Side-chain replacements in a minibinder directed at the antitoxin HigA

The target was HigA from Eubacteriales, the antitoxin of a bacterial toxin–antitoxin pair. Its modelled binding site was largely helical, with a patch of aromatic and aliphatic side chains bordered by polar and charged groups.

The target sequence, which may represent a single domain, was: MDDLKRHLQESLNDPAFRKVWAETEPEYQVVRQLIATRLNKGLTQKELAKLVGTTQSTIARIENGGQNVSIRTLSKLASALESEVKITLQPR

The starting design, an 88-residue minibinder, was: MLMWMIGAQIKYAIVILKDSGLDTKNDVKILEELLEKFKGVDPDDKEDLKKLLEKVKKAKGKMSKDALKKVEAVFDRMIKALEDAIND

In silico complex, binder last:
């Protein structure tokens, strides 16, 4: 088992931590796809930053959940990764 | 996943301290500064991770005794996760 997955599982035993984690989940799922797309292209954060005309620190902040990502910004990053953004709202 | 788990741990520590009933304003401020600093870290750069680890350890050392009693386990989980990532 991955040590990081074990640490996460242990923390999720606490209801207060579960609430914190659940509040990040939608953002994480979007950003996780961005990270995967960048890695599939074989690009570092620095190389992606160069392609879109920003800094590595800005890419890191986006990928670490430290900065709200506008749809415009997501589209710009996706375009640099030769990818398209599709957003679906699912009814409950 | 590492950075999102670290961020969640910092936020969790802030919640613990704010709900504690203790005067933890300075301790919360230390955690808020750490939360800002971790955002720019490249998790694929081990030197960046080492710098973050040192910042987490320094933040732990700045905590008041009362605050640390509440959140020491949170710090130790962050430290362990970072050490594991650096040594892999």
């Amino acid at each position: 088992m991955d040590d990081l997955k074990r640490h996460l599982q242990e923390s999720l035993n606490d209801p207060a931590f579960r609430k914190v984690w659940a509040e990040t989940e939608p953002e994480y799922q979007v950003v996780r796809q961005l990270i995967a797309t960048r890695l599939n292209k074989g690009l570092t954060q620095k190389e992606l930053a160069k392609l879109v005309g920003t800094t590595q620190s800005t890419i890191a902040r986006i990928e670490n959940g430290g900065q709200n990502v506008s749809i415009r910004t997501l589209s710009k990053l996706a375009s640099a990764l030769e990818s398209e953004v599709k957003i679906t709202l699912q009814p409950r | 996943m590492l950075m999102w788990m670290i961020g969640a741990q910092i936020k969790y520590a802030i919640v613990i301290l704010k709900d504690s009933g203790l005067d933890t304003k300075n301790d919360v401020k230390i955690l808020e500064e750490l939360l800002e600093k971790f955002k720019g870290v490249d998790p694929d750069d081990k030197e960046d991770l080492k710098k973050l680890l040192e910042k987490v350890k320094k933040a732990k050392g700045k905590m008041s005794k009362d605050a640390l009693k509440k959140v020491e386990a949170v710090f130790d989980r962050m430290i362990k996760a970072l050490e594991d990532a650096i040594n892999d």

The binder's first helix lay across target Leu4, Leu8, Phe17, Trp21 and Tyr28. Its second helix and the following loop met target Gln45, Arg61 and Asn64, while its fourth helix ran beside target Asp3, His7 and Ser11. All structures and binding outcomes were computational predictions, and none was measured. Each trial made one or more replacements in the current lead, the best design up to that point, and was judged against it.

Trial 1 made W4M in the first helix. The tryptophan lay among target Trp21, Thr24, Glu27, Tyr28, Val31, Asn64 and Gly65, and hydrogen-bonded to the backbone of Glu63. The variant scored below the starting design and was set aside. Methionine reached only target Trp21, Thr24 and Tyr28, suggesting that a slender chain could supply neither the indole's breadth nor its hydrogen bond.

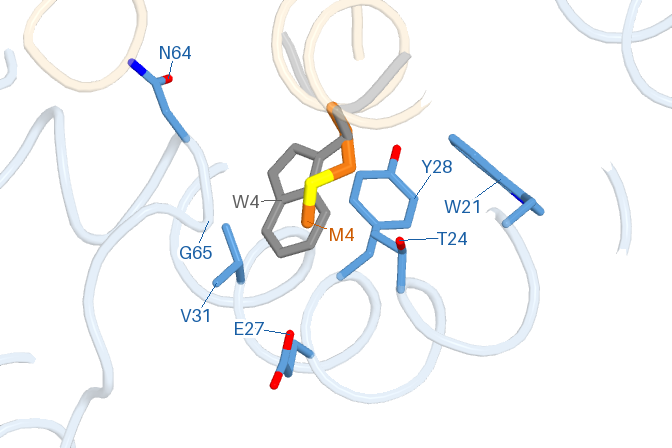
W4M near target Trp21, Thr24, Tyr28 and Asn64, with the old side chain in gray, the new one in orange and target residues in blue. Here and below, any dashes link polar atoms that lie close in one sampled model; a bond that most other predictions lack is treated as absent in the text.

Trial 2 introduced Y12A farther along that helix, where tyrosine touched target Ala16 and Phe17 and hydrogen-bonded to Asp14. The replacement was predicted to be advantageous and entered the current lead. Alanine still met target Ala16 and Phe17, while binder Met5 gained contact with target His7, Leu8 and Phe17. Removing the ring may have let the helix settle more closely, outweighing the lost hydrogen bond.

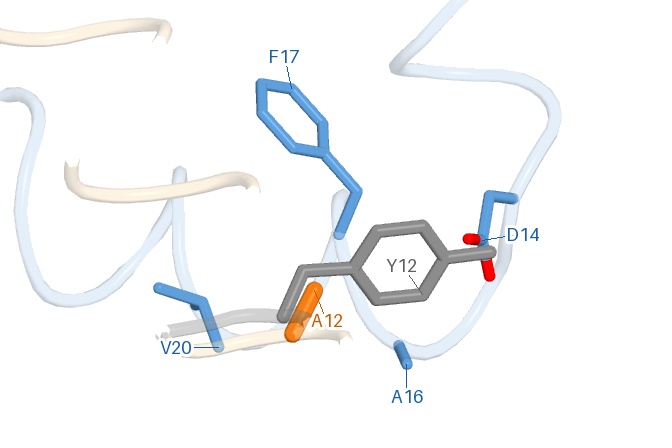
Y12A beside target Asp14, Ala16, Phe17 and Val20.

In trial 3, R77K altered a fourth-helix arginine that by then formed a salt bridge with target Asp14. The variant scored about level with the current lead and was not kept. Lysine only grazed target Glu10 and Ser11, so the bridge apparently contributed little.

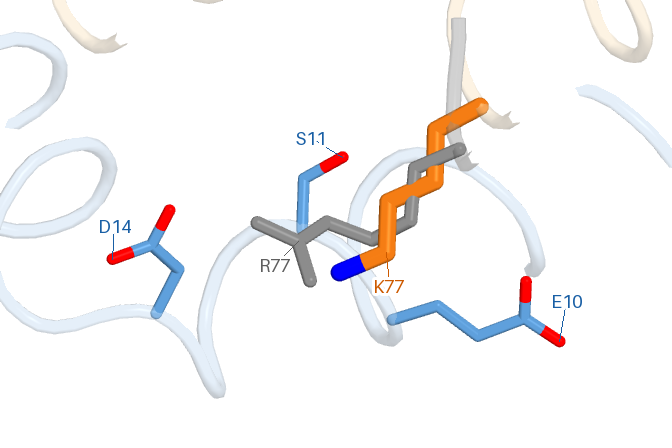
R77K with target Glu10, Ser11 and Asp14.

Trial 4 applied D44E to a loop aspartate that had no consistent contact with the target. This design was expected to be a stronger binder and became the current lead. Glutamate formed a salt bridge with target Arg38, probably because its extra methylene supplied the reach, although it also approached the like charge of target Glu63.

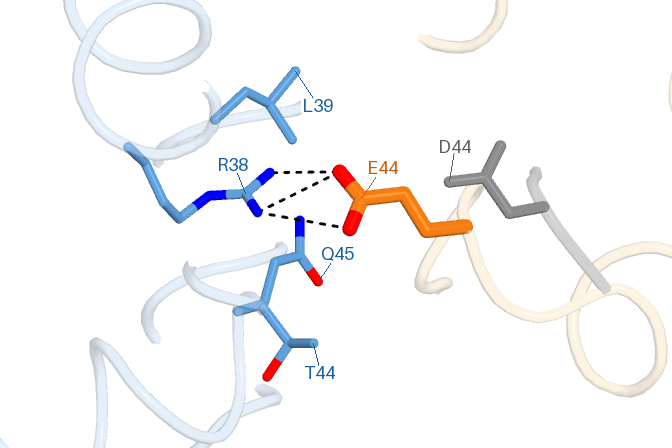
D44E near target Arg38, Leu39 and Gln45.

Trial 5 tested L2W at the start of the first helix, where leucine rested against target Leu4. The replacement was predicted to be damaging and was dropped. Tryptophan touched target Asp3, Leu4 and His7, and further contacts appeared elsewhere, so the contacts did not explain the decline.

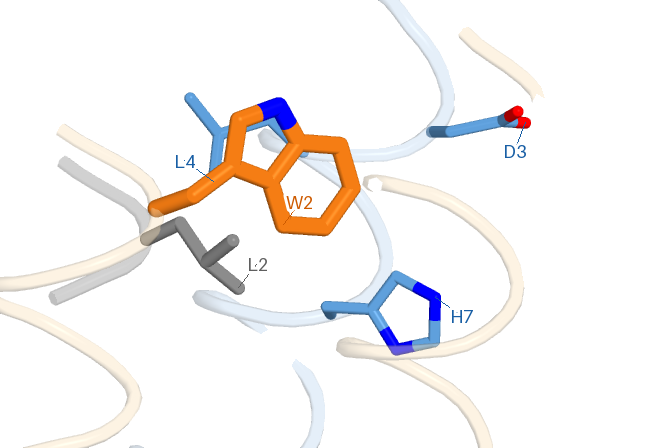
L2W alongside target Asp3, Leu4 and His7.

Trial 6 combined G40K+P43E in the loop after the second helix. The glycine had brushed the target around Ser57, Arg61 and Asn64, and the proline had skimmed target Gln45 and Asn64. The pair scored below the current lead and was discarded. Binder Lys40 lay against the like-charged target Arg61, and binder Glu43 found no lasting partner. Repulsion or an altered loop shape could have been responsible, but the replacements were not tested separately.

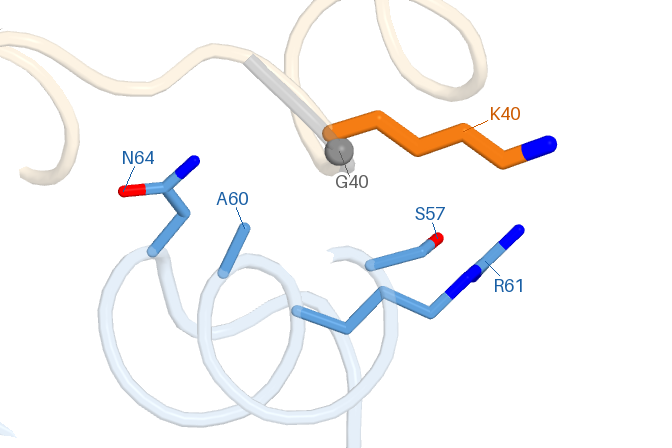
G40K near target Ser57, Ala60, Arg61 and Asn64.

Trial 7 made M5R+A8V in the first helix, where methionine contacted target His7, Leu8 and Phe17, and alanine contacted Phe17 and Trp21. A far weaker binder was expected, and neither replacement was kept. Arginine lost target Leu8, valine added target Val20, and the hydrogen bond from binder Trp4 moved from target Glu63 to Thr24. A charge on the nonpolar patch, crowding by valine, or both may have disturbed the helix's fit.

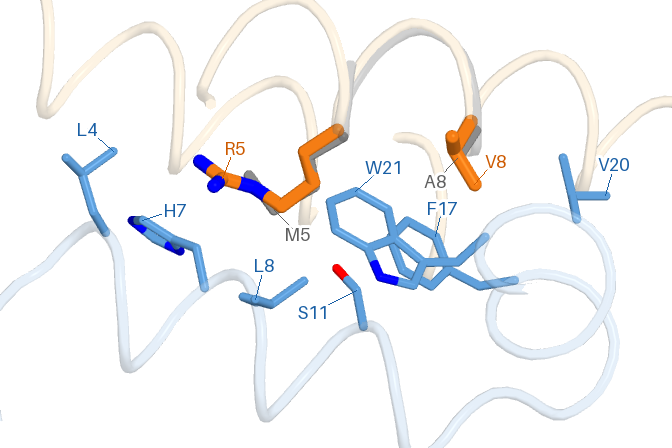
M5R+A8V among target His7, Leu8, Phe17, Val20 and Trp21.

In trial 8, K37D+V74N changed a second-helix lysine with no persistent target contact and a fourth-helix valine that just reached target Asp14. The variant scored above the current lead, and both replacements were carried forward. Binder Asn74 hydrogen-bonded to target Asp14, while binder Asp37 stayed out of contact. The new bond was a plausible cause, though the charge reversal could also have contributed.

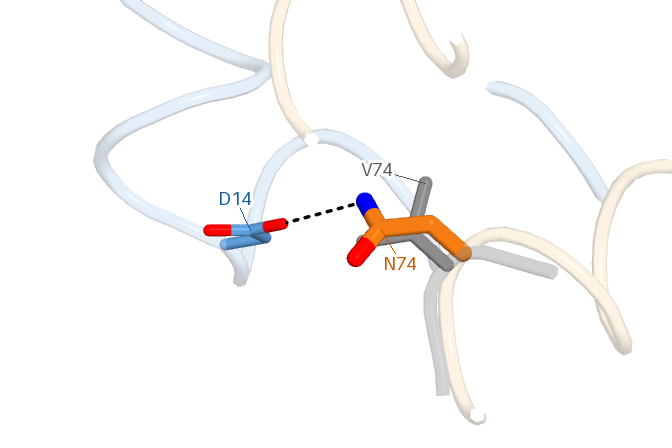
V74N beside target Asp14.

Trial 9 examined Q9V+K80T. The first-helix glutamine hydrogen-bonded to target Ser11 and touched Phe17, while the fourth-helix lysine lay against target His7. Together the replacements were predicted to be damaging, and they were rejected. Valine retained target Phe17 and threonine retained His7, but the bond to Ser11 disappeared, as did that between binder Asn74 and target Asp14. These polar losses may have accounted for the result.

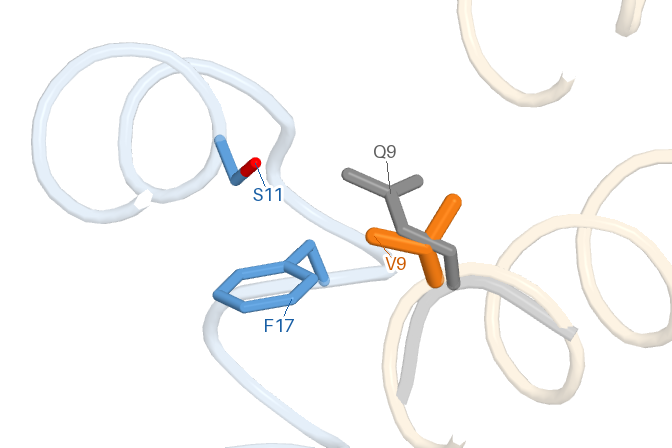
Q9V with target Ser11 and Phe17.

Trial 10 made I16M+K80T, changing a first-helix isoleucine that touched target Ala16 and the same lysine beside target His7. The combination was predicted to be tolerated, leaving the current lead in place. Both contacts persisted. This pointed toward Q9V as the likelier liability in the preceding trial.

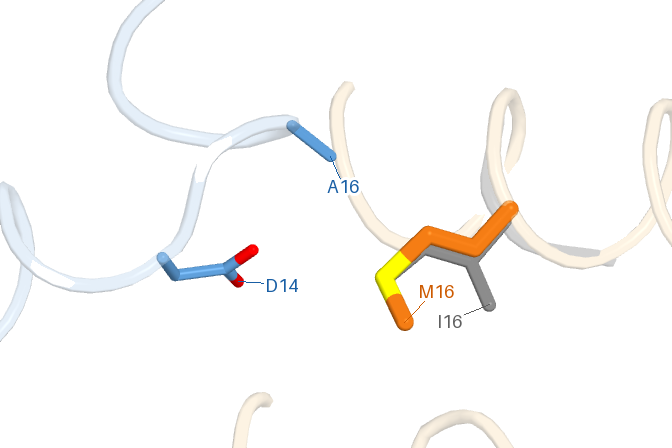
I16M near target Asp14 and Ala16.

Trial 11 introduced A8R where the first-helix alanine met target Phe17. The variant scored about the same as the current lead and was not adopted. Arginine stretched across target Phe17, Val20 and Trp21, hydrogen-bonded to Thr24 and formed a salt bridge with Glu25. These gains were perhaps offset as binder Trp4 lost target Trp21 and Thr24, and binder Met5 lost target Leu4.

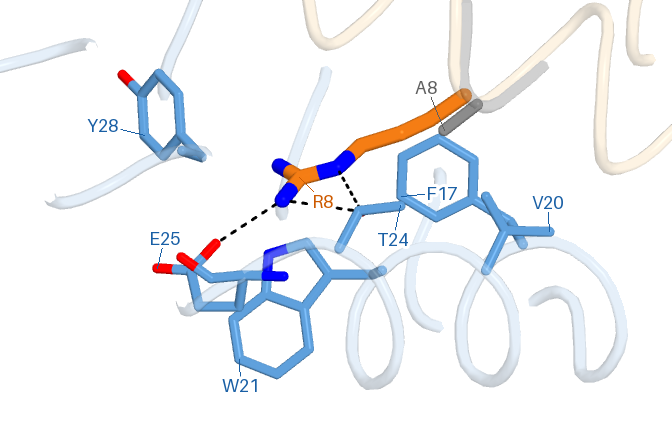
A8R among target Phe17, Val20, Trp21, Thr24 and Glu25.

In trial 12, I16W replaced the isoleucine next to target Ala16. Binding was expected to be essentially unchanged, and isoleucine stayed. Tryptophan covered target Asp14, Pro15 and Ala16 and donated a hydrogen bond to Asp14, which suggested that extra contact at this edge of the site was worth little.

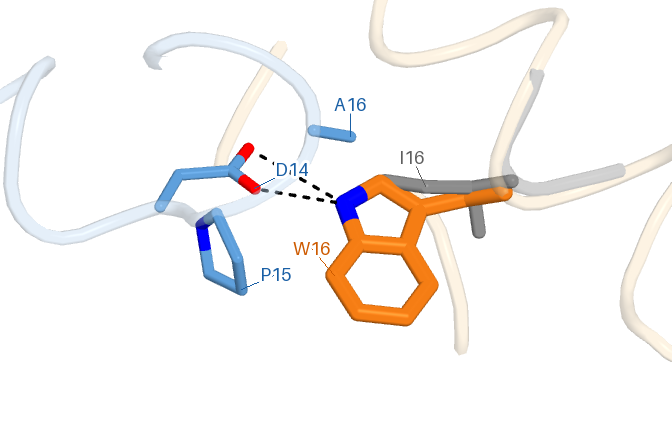
I16W beside target Asp14, Pro15 and Ala16.

Trial 13 made W4Y at the tryptophan that spanned target Trp21, Tyr28 and their neighbours and bonded to the Glu63 backbone. The design was expected to be a weaker binder and was set aside. Tyrosine preserved most of the packing but lost target Glu27 and bonded instead to the Gly65 backbone. Taken with W4M, this implied a preference for the indole's particular shape and donor position.

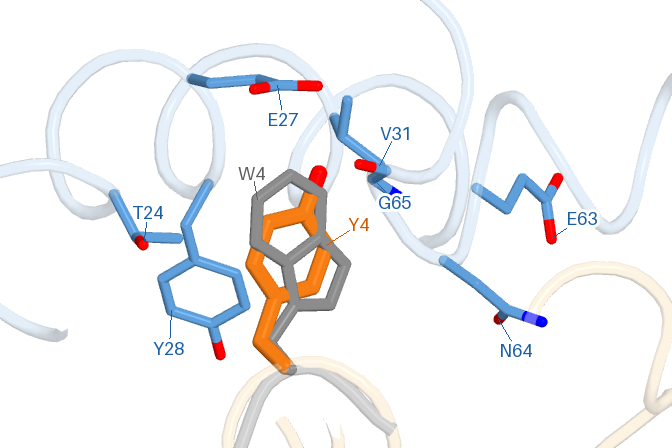
W4Y among target Glu27, Tyr28, Val31, Glu63 and Gly65.

Trial 14 tested E36A at the second-helix glutamate that formed a salt bridge with target Arg61. It scored below the current lead, so glutamate was retained. Alanine made no regular target contact, and the missing charge pair was the likely cost.

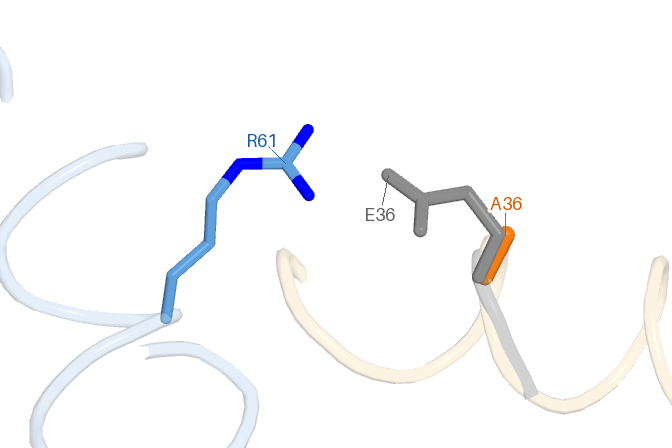
E36A opposite target Arg61.

Trial 15 applied I16M alone to the isoleucine touching target Ala16. The replacement was predicted to be tolerated but was not carried forward. Methionine kept the same contact, and its neutrality suggested that K80T had also been close to neutral in trial 10.

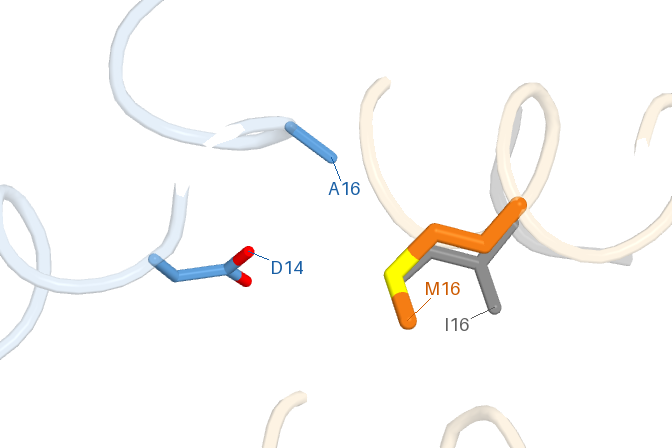
I16M with target Asp14 and Ala16.

Trial 16 combined L2Y+M5R in the first helix. The leucine touched target Leu4, and the methionine now lay against target Leu4, His7, Leu8 and Trp21. The variant scored far below the current lead and was discarded. Tyrosine had no stable partner, and arginine met target His7, Leu8 and Phe17, so neither reached Leu4. Both designs containing M5R thus fared very poorly, consistent with a penalty for burying charge, although that replacement was never isolated.

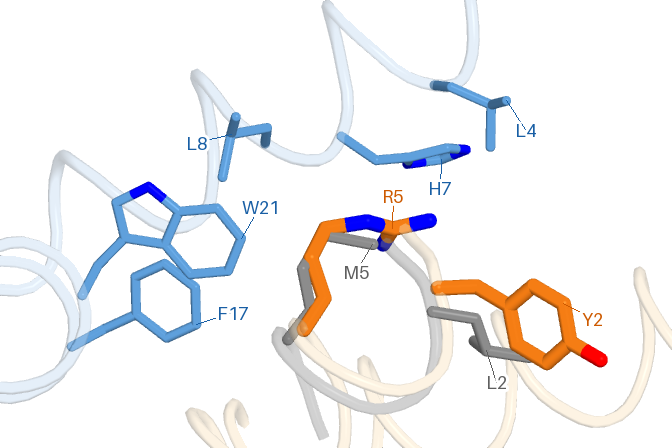
L2Y+M5R near target Leu4, His7, Leu8, Phe17 and Trp21.

In trial 17, K80H exchanged the fourth-helix lysine resting against target His7. Little change in binding was predicted, and the current lead stood. Histidine made only glancing contact with that residue, so close packing there seemed dispensable.

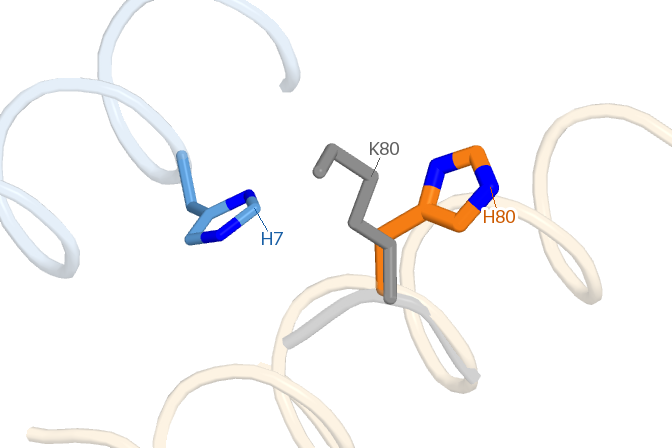
K80H beside target His7.

Trial 18 made Q9E at the glutamine that bonded to target Ser11 and touched Phe17. It was predicted to be tolerated, without displacing the current lead. Glutamate kept both interactions despite lying near the negative charge of target Asp14. Alongside trial 9, this suggested that hydrogen bonding mattered more here than neutrality.

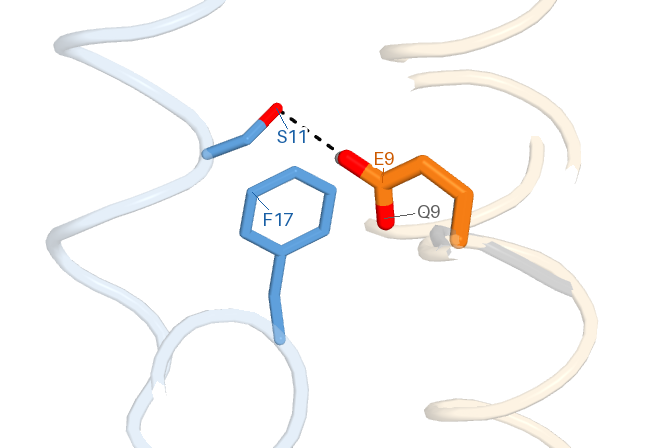
Q9E near target Ser11 and Phe17.

Trial 19 introduced A12I where the first-helix alanine sat against target Ala16 and Phe17. The replacement was predicted to be severely damaging and was rejected. Isoleucine additionally reached target Val20, but binder Lys11, Ile16 and Asn74 lost their respective interactions with target Val20, Ala16 and Asp14. Like the original tyrosine, the bulkier side chain probably kept the helix from seating closely.

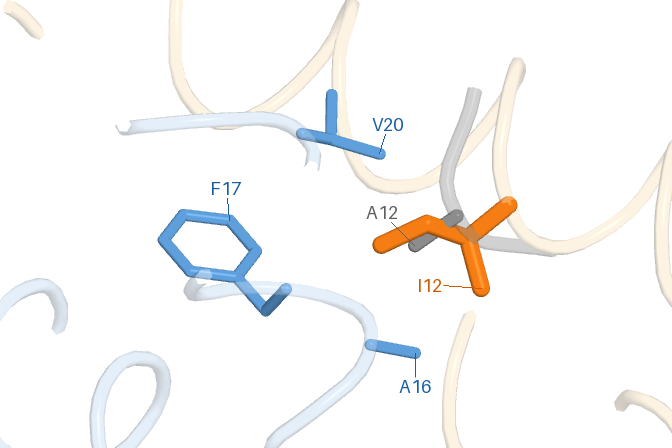
A12I against target Ala16, Phe17 and Val20.

The best design overall was the one from trial 8, carrying Y12A+K37D+D44E+V74N. It scored far above the starting design, and its interface was predicted with confidence.

Its sequence was: MLMWMIGAQIKAAIVILKDSGLDTKNDVKILEELLEDFKGVDPEDKEDLKKLLEKVKKAKGKMSKDALKKVEANFDRMIKALEDAIND

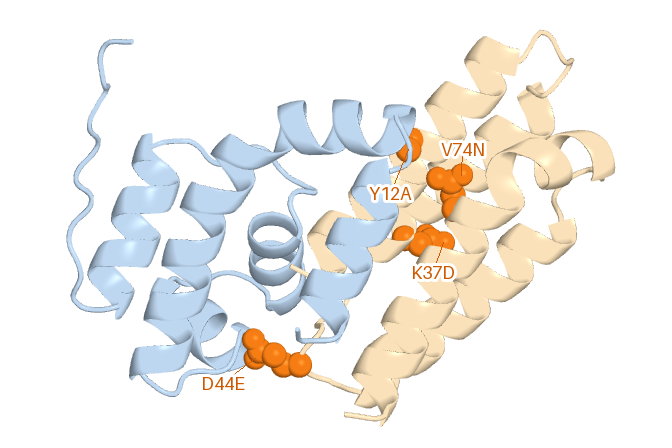
The whole final complex, with the target in pale blue, the binder in pale orange and the side chains of Y12A+K37D+D44E+V74N as orange spheres.

Overall, the predictions favored a first helix fitted closely to the target's nonpolar patch. On the binder, this meant tryptophan at position 4 for broad packing and a backbone hydrogen bond, a small alanine at 12, leucine at 2 and, on the evidence of paired replacements, methionine at 5. Around that core they favored binder glutamates at 36 and 44, facing target Arg61 and Arg38, and probably hydrogen-bonding side chains at 9 and 74, facing target Ser11 and Asp14. Binder positions 16, 77 and 80 accepted alternatives without gain, as position 8 did with arginine. The predictions argued against bulk at binder position 12, smaller substitutes at 4 and removal of the acid at 36, and less certainly against aromatic rings at 2, positive charge at 5 and replacing the loop's Gly40 and Pro43 together.